# Exploring replacements in a nanobody against TtcA

The target is the tRNA 2-thiocytidine biosynthesis protein TtcA from a Clostridiaceae bacterium.

Target sequence: MISHGDRIAVGVSGGKDSQLLLMALSELRKFLPVKFELIGITVALGFESFDVNKLLKFYNNLDEDYHIEDTQISRVVFEVRKEKNPCSLCANMKRGAFYQAAKSLGCNKAAFAHHMDDVIETLIMSLLYEGRIHTFSPVTYLDRRDITLIRPMIYTEEKMVSACVKALGLEAIKSGCPVDGNTKRQNVKELLALLMKENKHLKANLFGAVQRSDIKGWKMKNQGEPL

Starting nanobody, numbered sequentially rather than by an antibody scheme: QVQLVESGGGLVQAGGSLRLSCAASGATFSTMNMTWFRQAPGKEREFVAAVFAIGGGTTYLPSVKGRFTISRDNAKNTVYLQMSSLKPEDTAVYYCGGRANPFSFSRRKPDYWGQGTQVTVSS

This is the structural model for those sequences.
């Protein structure tokens, strides 16, 4: 995922997972034989209640470069367009602003804090709500943006991520968004928890199915070798 | 227009001390993230220390941590670098850097550069 000379824009949304990702990559740089650069990028959506001072405290204590991109996305999504499905539009606009900032800062790679459970949950959401077989991949080249997207924690279980967050005392920085959480993702989490009671191997089977599938970026050989 | 002017450089024996100053004009100093860089002959310019506008936190190049102290005086629009236990490898031109946007920080490229002040540490 990471090569010598990479300049990696790390998506820091204020969530504990994204904070953990930047901290983990900062520490990993000390041990890897390759030299790479990091810059934390936060897209501020424009909500008045967004706690930028708490975000700055996180960044300033971490010894990494950072950039907070100020935007009007919240106004566009909620006040101008008044979208019925605002989280989807908001996410798309946020990603666009992120990639534009990353490219302007000279980054060749972008990193997001998706983990194993996000892969499984997104697969189930795509199947149940969109009727398609799709989920996050470990590495994706975005040819129109000329940036490679990586997900360094994609093989890590959510419980391990949560344990690290707790051990480090990380606190989420609230976005100020009036739409709190993704109800479809939460429904899928609850469904998976119920099914796990009857099959303890469920998540391993689902993730293994993704790895053995023809889903773009996951394709494995018949022997189950990783890409 | 923003101007940064360094002073306090000079010749000092190994183990000695120097205090560098950087006076800022033409901008609101209290909202600037301030940095020190240095460039030894034949080497690339490197980050030395920073002091943040919001929260007043500091960060240092590992090789100078414990020996150098960065501080700021917003009333005088001045950032300082107190250097102690100086070594010959600290010999360099020291540059003051500033970034007017307190929501952005870079160890490589501030918005504004000073002209530099020479520090020479003799063995």
């Amino acid at each position: 995922m990471i090569s010598h000379g990479d300049r990696i824009a790390v998506g820091v949304s204020g969530g504990k997972d994204s904070q953990l990702l930047l901290m983990a990559l900062s520490e990993l740089r000390k041990f890897l034989p390759v030299k790479f650069e990091l810059i934390g990028i936060t897209v501020a959506l424009g909500f008045e209640s967004f706690d930028v001072n708490k975000l700055l405290k996180f960044y300033n204590n971490l010894d990494e470069d950072y950039h907070i991109e100020d935007t009007q996305i919240s106004r566009v999504v909620f006040e101008v367009r008044k979208e019925k499905n605002p989280c989807s539009l908001c996410a798309n606009m946020k990603r666009g602003a992120f990639y534009q900032a990353a490219k302007s800062l000279g980054c060749n790679k972008a990193a997001f804090a998706h983990h194993m459970d996000d892969v499984i949950e997104t697969l189930i959401m795509s199947l149940l709500y969109e009727g398609r077989i799709h989920t996050f991949s470990p590495v994706t080249y975005l040819d129109r943006r000329d940036i490679t997207l990586i997900r360094p924690m994609i093989y890590t279980e959510e419980k391990m991520v949560s344990a690290c967050v707790k051990a480090l005392g990380l606190e989420a920085i609230k976005s100020g968004c009036p739409v709190d959480g993704n109800t479809k993702r939460q429904n899928v989490k609850e469904l998976l928890a119920l099914l796990m009671k009857e099959n303890k191997h469920l998540k391993a089977n689902l993730f293994g199915a993704v790895q053995r599938s023809d889903i773009k970026g996951w394709k494995m050989k018949n022997q189950g070798e990783p890409l | 227009q923003v101007q940064l002017v360094e002073s306090g450089g000079g010749l000092v024996q190994a183990g000695g001390s120097l205090r560098l100053s950087c006076a800022a004009s033409g901008a609101t100093f209290s909202t600037m993230n301030m940095t020190w860089f240095r460039q030894a002959p034949g080497k690339e310019r490197e980050f030395v220390a920073a002091v943040f506008a919001i929260g007043g936190g500091t960060t240092y190049l590992p090789s100078v941590k414990g020996r150098f102290t960065i501080s700021r005086d917003n009333a005088k629009n001045t950032v300082y670098l107190q250097m102690s236990s100086l070594k010959p490898e600290d010999t360099a031109v020291y540059y003051c850097g500033g970034r007017a946007n307190p929501f952005s920080f870079s160890r490589r490229k501030p918005d504004y550069w000073g002209q530099g002040t020479q520090v020479t540490v003799s063995s």

Every structure and binding effect described here is predicted by computation, not measured.

## Design 1: leucine in place of Arg99

Arg99, in the binder's CDR3 loop, has no lasting contact with the target. What happens with uncharged leucine there?

Result: Predicted affinity increases, and this design becomes the running best. Leu99 makes no lasting contact either, and binder Ser104 loses a hydrogen bond to the backbone of target Tyr66. The contacts do not explain the gain.

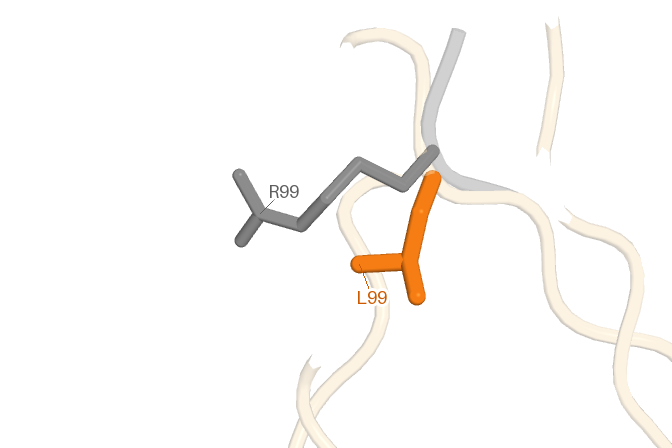
Leucine (orange) in place of Arg99 (gray), with no target residue (blue in other close-ups) near enough to draw. The close-ups each come from a single predicted structure, whose polar contacts are dashed; the text follows the consensus of the predictions, so the two can differ.

## Design 2: glycine in place of Ser104

Ser104 in CDR3 hydrogen-bonds to His67, on a target strand. How does glycine, with no side chain, compare?

Result: The design ranks far lower and cannot be placed reliably on the target. Losing the hydroxyl and loosening the loop may both contribute. Ser104 stays.

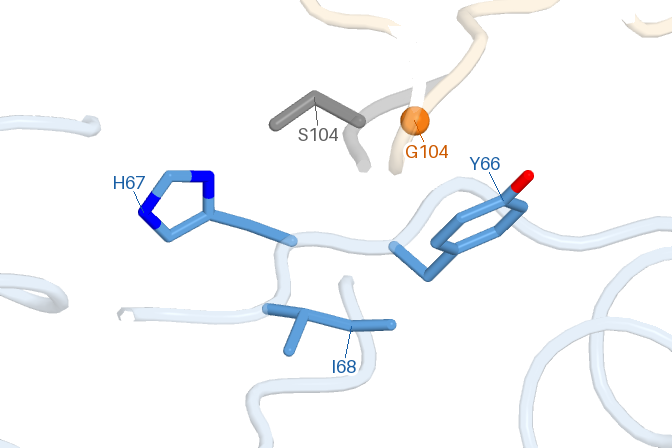
Glycine in place of Ser104, overlaid on the earlier pose beside target Tyr66, His67 and Ile68.

## Design 3: serine in place of Thr59, isoleucine in place of Ser106

Thr59 in CDR2 grazes target Asp63, and Ser106 in CDR3 grazes target Asp65. What do serine at 59 and isoleucine at 106 bring?

Result: Predicted affinity is much lower, so neither is kept. The binding arrangement is uncertain. Hydrophobic isoleucine may suit this acidic loop poorly, but the two effects cannot be separated.

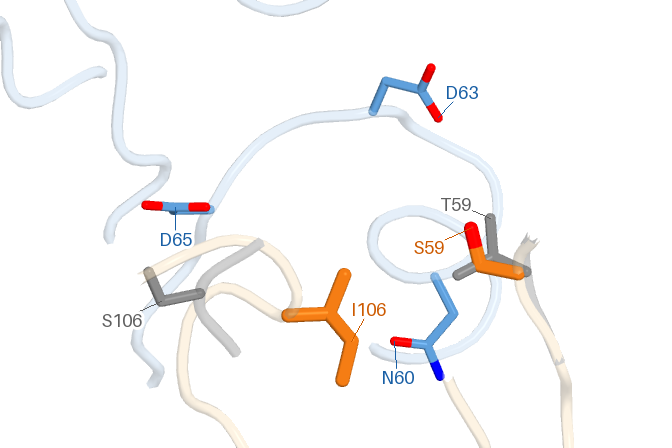
Serine in place of Thr59 and isoleucine in place of Ser106, overlaid on the earlier pose near target Asn60, Asp63 and Asp65.

## Design 4: alanine in place of Asn101, arginine in place of Phe103

In CDR3, Asn101 brushes target His67, while Phe103 rests against target Val52, Leu56 and Ile68 and pairs its backbone with Ile68. What if they become alanine and arginine, respectively?

Result: The pair ranks lower and is dropped. No dependable pose emerges. A charge on that hydrophobic patch is a plausible cost, though the alanine could also matter.

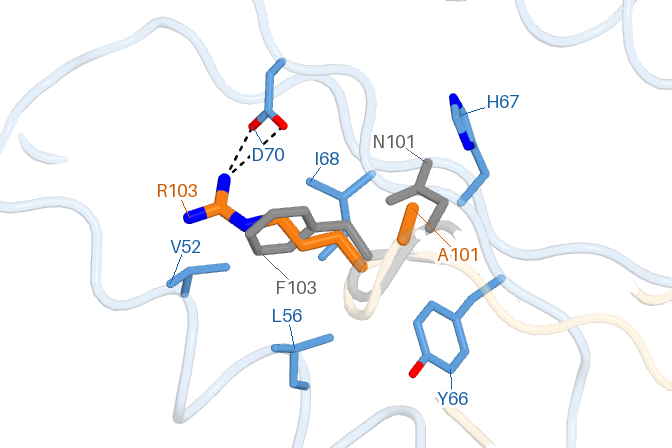
Alanine in place of Asn101 and arginine in place of Phe103, with target Val52, Leu56, His67 and Ile68.

## Design 5: tyrosine in place of Arg107

Arg107 in CDR3 lies against target Asp63 and forms a salt bridge with it, while its backbone hydrogen-bonds to target Asp65. How does tyrosine fare here?

Result: The nanobody is predicted to bind far more weakly, and its placement is unclear. Neutral tyrosine cannot form the salt bridge, which probably accounts for the drop. Arg107 remains.

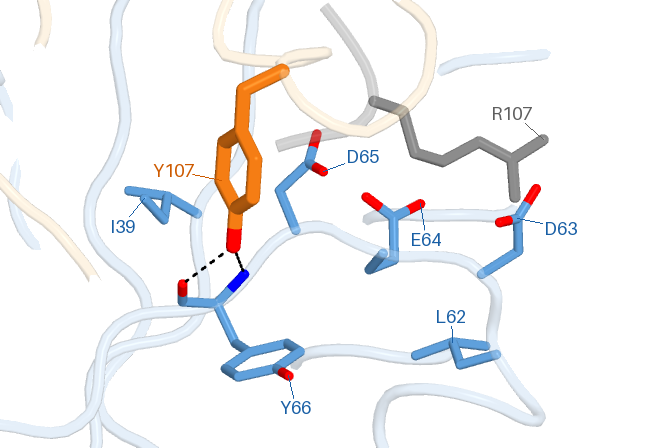
Tyrosine in place of Arg107, near target Asp63, Glu64 and Asp65.

## Design 6: histidine in place of Ser104

Binder Ser104 reaches target His67 through a hydrogen bond. What follows from putting histidine, a larger polar residue, in its place?

Result: This design ranks higher and becomes the running best. His104 keeps the hydrogen bond to target His67. Its ring may fill the space better while still supplying a suitable bonding partner.

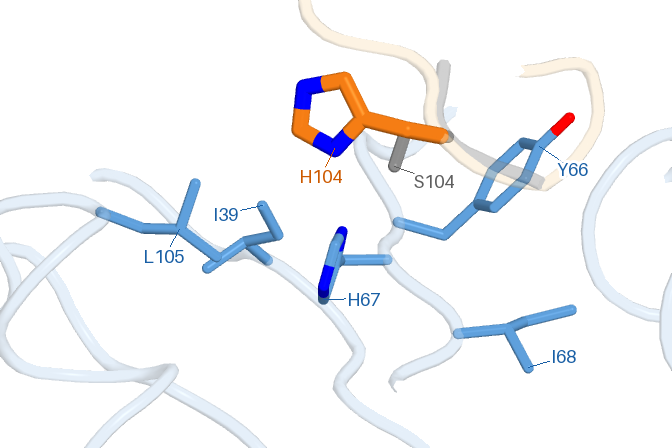
Histidine in place of Ser104, with target Tyr66, His67 and Leu105.

## Design 7: tyrosine in place of Arg108

Arg108 in CDR3 sits against target Arg7, bringing like charges together. What does neutral tyrosine do?

Result: Predicted affinity decreases sharply, so Arg108 is retained. There is no trustworthy pose to explain why. In the starting design Arg108 forms a salt bridge with target Glu37, so its charge may be useful despite the nearby repulsion.

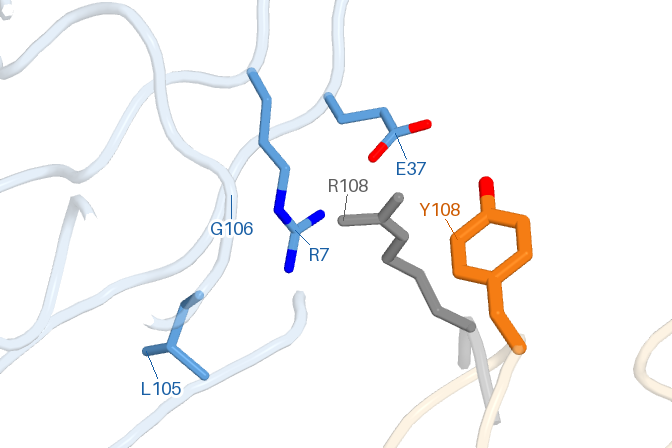
Tyrosine in place of Arg108, overlaid on the earlier pose near target Arg7, Glu37 and Leu105.

## Design 8: lysine in place of His104

Binder His104 hydrogen-bonds to target His67. How does long, positively charged lysine compare?

Result: It is predicted to bind more weakly, and His104 stays. Lys104 touches target His67 without the hydrogen bond, and binder Ser106 loses its bond to target Asp65. Those losses probably outweigh the new packing.

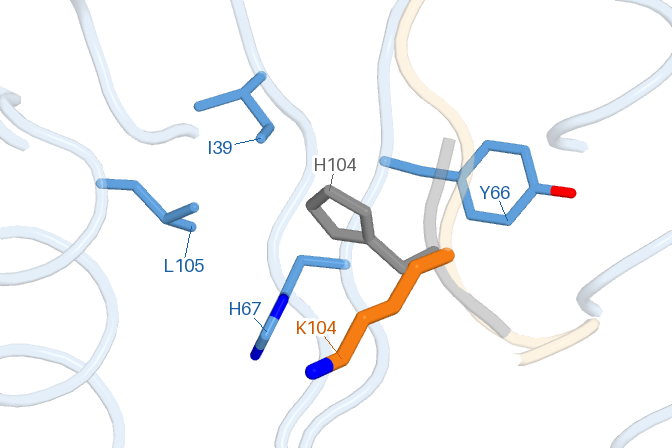
Lysine in place of His104, beside target Tyr66, His67 and Leu105.

## Design 9: tyrosine in place of His104

What if binder His104, the hydrogen-bond partner of target His67, gives way to tyrosine's larger ring?

Result: Predicted affinity is lower, leaving the running best unchanged. Tyr104 leans on target His67 and Leu105 but lacks the hydrogen bond. Together with serine, glycine and lysine, this suggests that a well-placed polar group matters more than bulk alone.

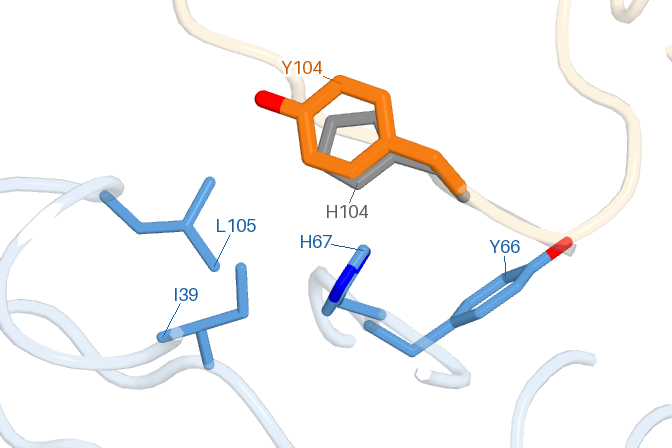
Tyrosine in place of His104, with target Ile39, Tyr66, His67 and Leu105.

## Design 10: leucine in place of Phe105

Phe105 in CDR3 nestles against target Tyr66, and their backbones hydrogen-bond. What is the effect of leucine, hydrophobic but not aromatic?

Result: The design ranks much lower, and Phe105 is kept. The complex cannot be modelled with confidence. The flat ring may provide packing that holds the paired backbones in position.

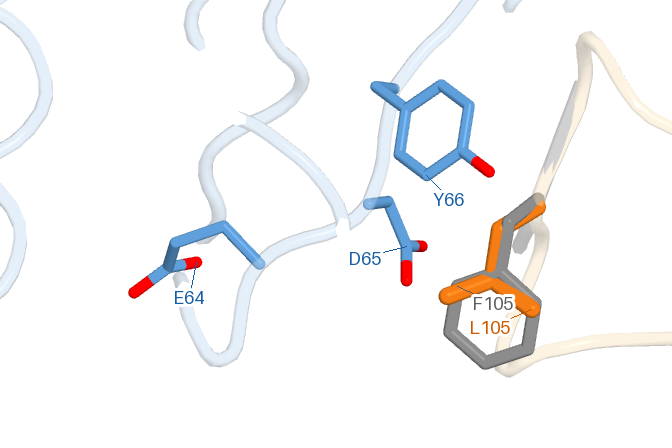
Leucine in place of Phe105, near target Glu64, Asp65 and Tyr66.

## Design 11: asparagine in place of Ser106

In the running best, binder Ser106 hydrogen-bonds to target Asp65. What changes with asparagine, also polar but longer?

Result: Predicted affinity decreases, so serine stays. Asn106 only skims target Asp65. A short hydroxyl side chain seems to fit the spacing better, which is also consistent with the earlier design containing isoleucine here.

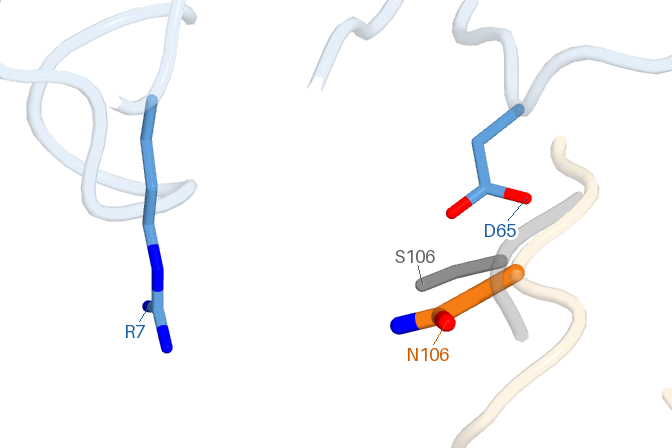
Asparagine in place of Ser106, with target Arg7 and Asp65.

## Design 12: lysine in place of Phe52, tyrosine in place of Phe103

Phe52 in CDR2 contacts target Asn60 and Tyr66. Binder Phe103 covers target Val52, Leu56 and Ile68, with a backbone bond to Ile68. How do lysine at 52 and tyrosine at 103 fare together?

Result: The design is predicted to bind much more tightly, and both replacements enter the running best. Lys52 hydrogen-bonds to Asn60 on the target helix, while Tyr103 preserves phenylalanine's contacts. The new polar bond may help, but neither replacement is tested alone.

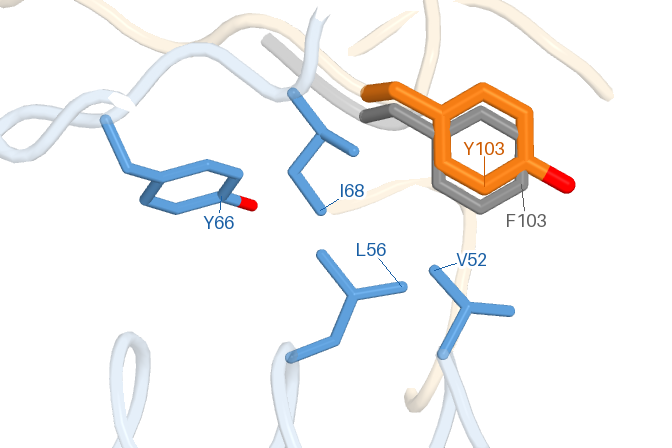
Tyrosine in place of Phe103, with target Val52, Leu56, Tyr66 and Ile68.

## Design 13: serine in place of Gly57

Gly57 in CDR2 has no persistent target contact. What happens when it acquires serine's small side chain?

Result: Predicted affinity is higher, and Ser57 is carried forward. It settles against target Asn60, and binder Arg108 gains a hydrogen bond to the backbone of target Leu105. The added contacts or a less flexible loop could be responsible.

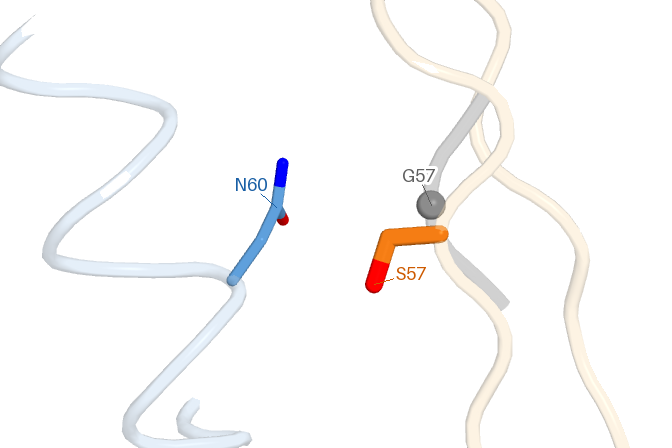
Serine in place of Gly57, beside target Asn60.

## Design 14: threonine in place of Ile54, tyrosine in place of Arg107

Ile54 in CDR2 rests on target Leu56. Binder Arg107 now engages target Asp63 and Asp65 through packing, salt bridges and hydrogen bonds. What comes of threonine at 54 with tyrosine at 107?

Result: The pair ranks far lower and is discarded. Its position on the target is unresolved. Tyrosine at 107 is already costly alone, so the lost charge is a likely cause; threonine's share is unknown.

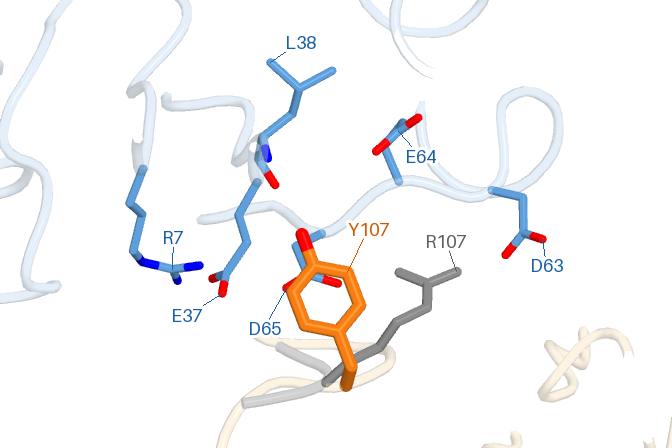
Tyrosine in place of Arg107, overlaid on the earlier pose near target Asp63, Glu64 and Asp65.

## The resulting nanobody

Design 13 is the overall best and ranks far higher than the start. It carries Lys52, Ser57, Leu99, Tyr103 and His104, and its interface is modelled with confidence.

Final sequence: QVQLVESGGGLVQAGGSLRLSCAASGATFSTMNMTWFRQAPGKEREFVAAVKAIGGSTTYLPSVKGRFTISRDNAKNTVYLQMSSLKPEDTAVYYCGGLANPYHFSRRKPDYWGQGTQVTVSS

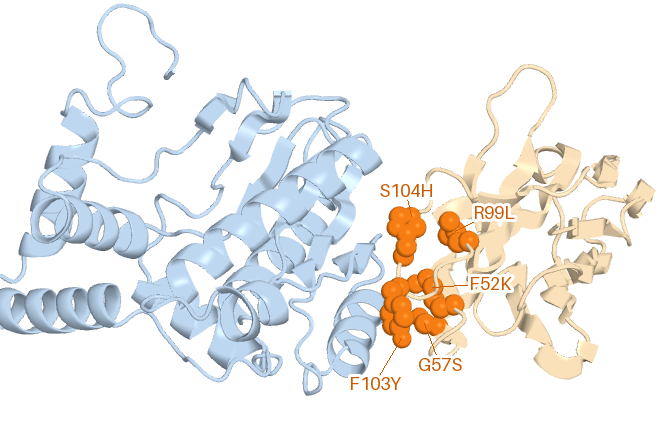
The final complex, with the target pale blue, the binder pale orange and the changed side chains as orange spheres.

## What this target wants from a binder

The predictions favor a CDR3 that pairs its backbone with the target strand at Tyr66 and Ile68. They favor aromatic rings at binder positions 103 and 105, with histidine between them hydrogen-bonding to target His67. Binder Ser106 and Arg107 supply a small hydroxyl and a positive charge for the acidic target loop at Asp63 and Asp65. Arginine also outranks tyrosine at binder position 108.

In CDR2, the favored design keeps hydrophobic Ile54 on target Leu56, bonds Thr59 to target Asp63, and meets target Asn60 with polar Lys52 and Ser57, though Lys52 is supported only together with Tyr103. Binder Leu99 is favored for reasons the contacts do not reveal.

The predictions argue against trading the binder's Arg107 or Arg108 for tyrosine, removing the ring at 105, enlarging Ser106, or giving up the hydrogen bond at 104.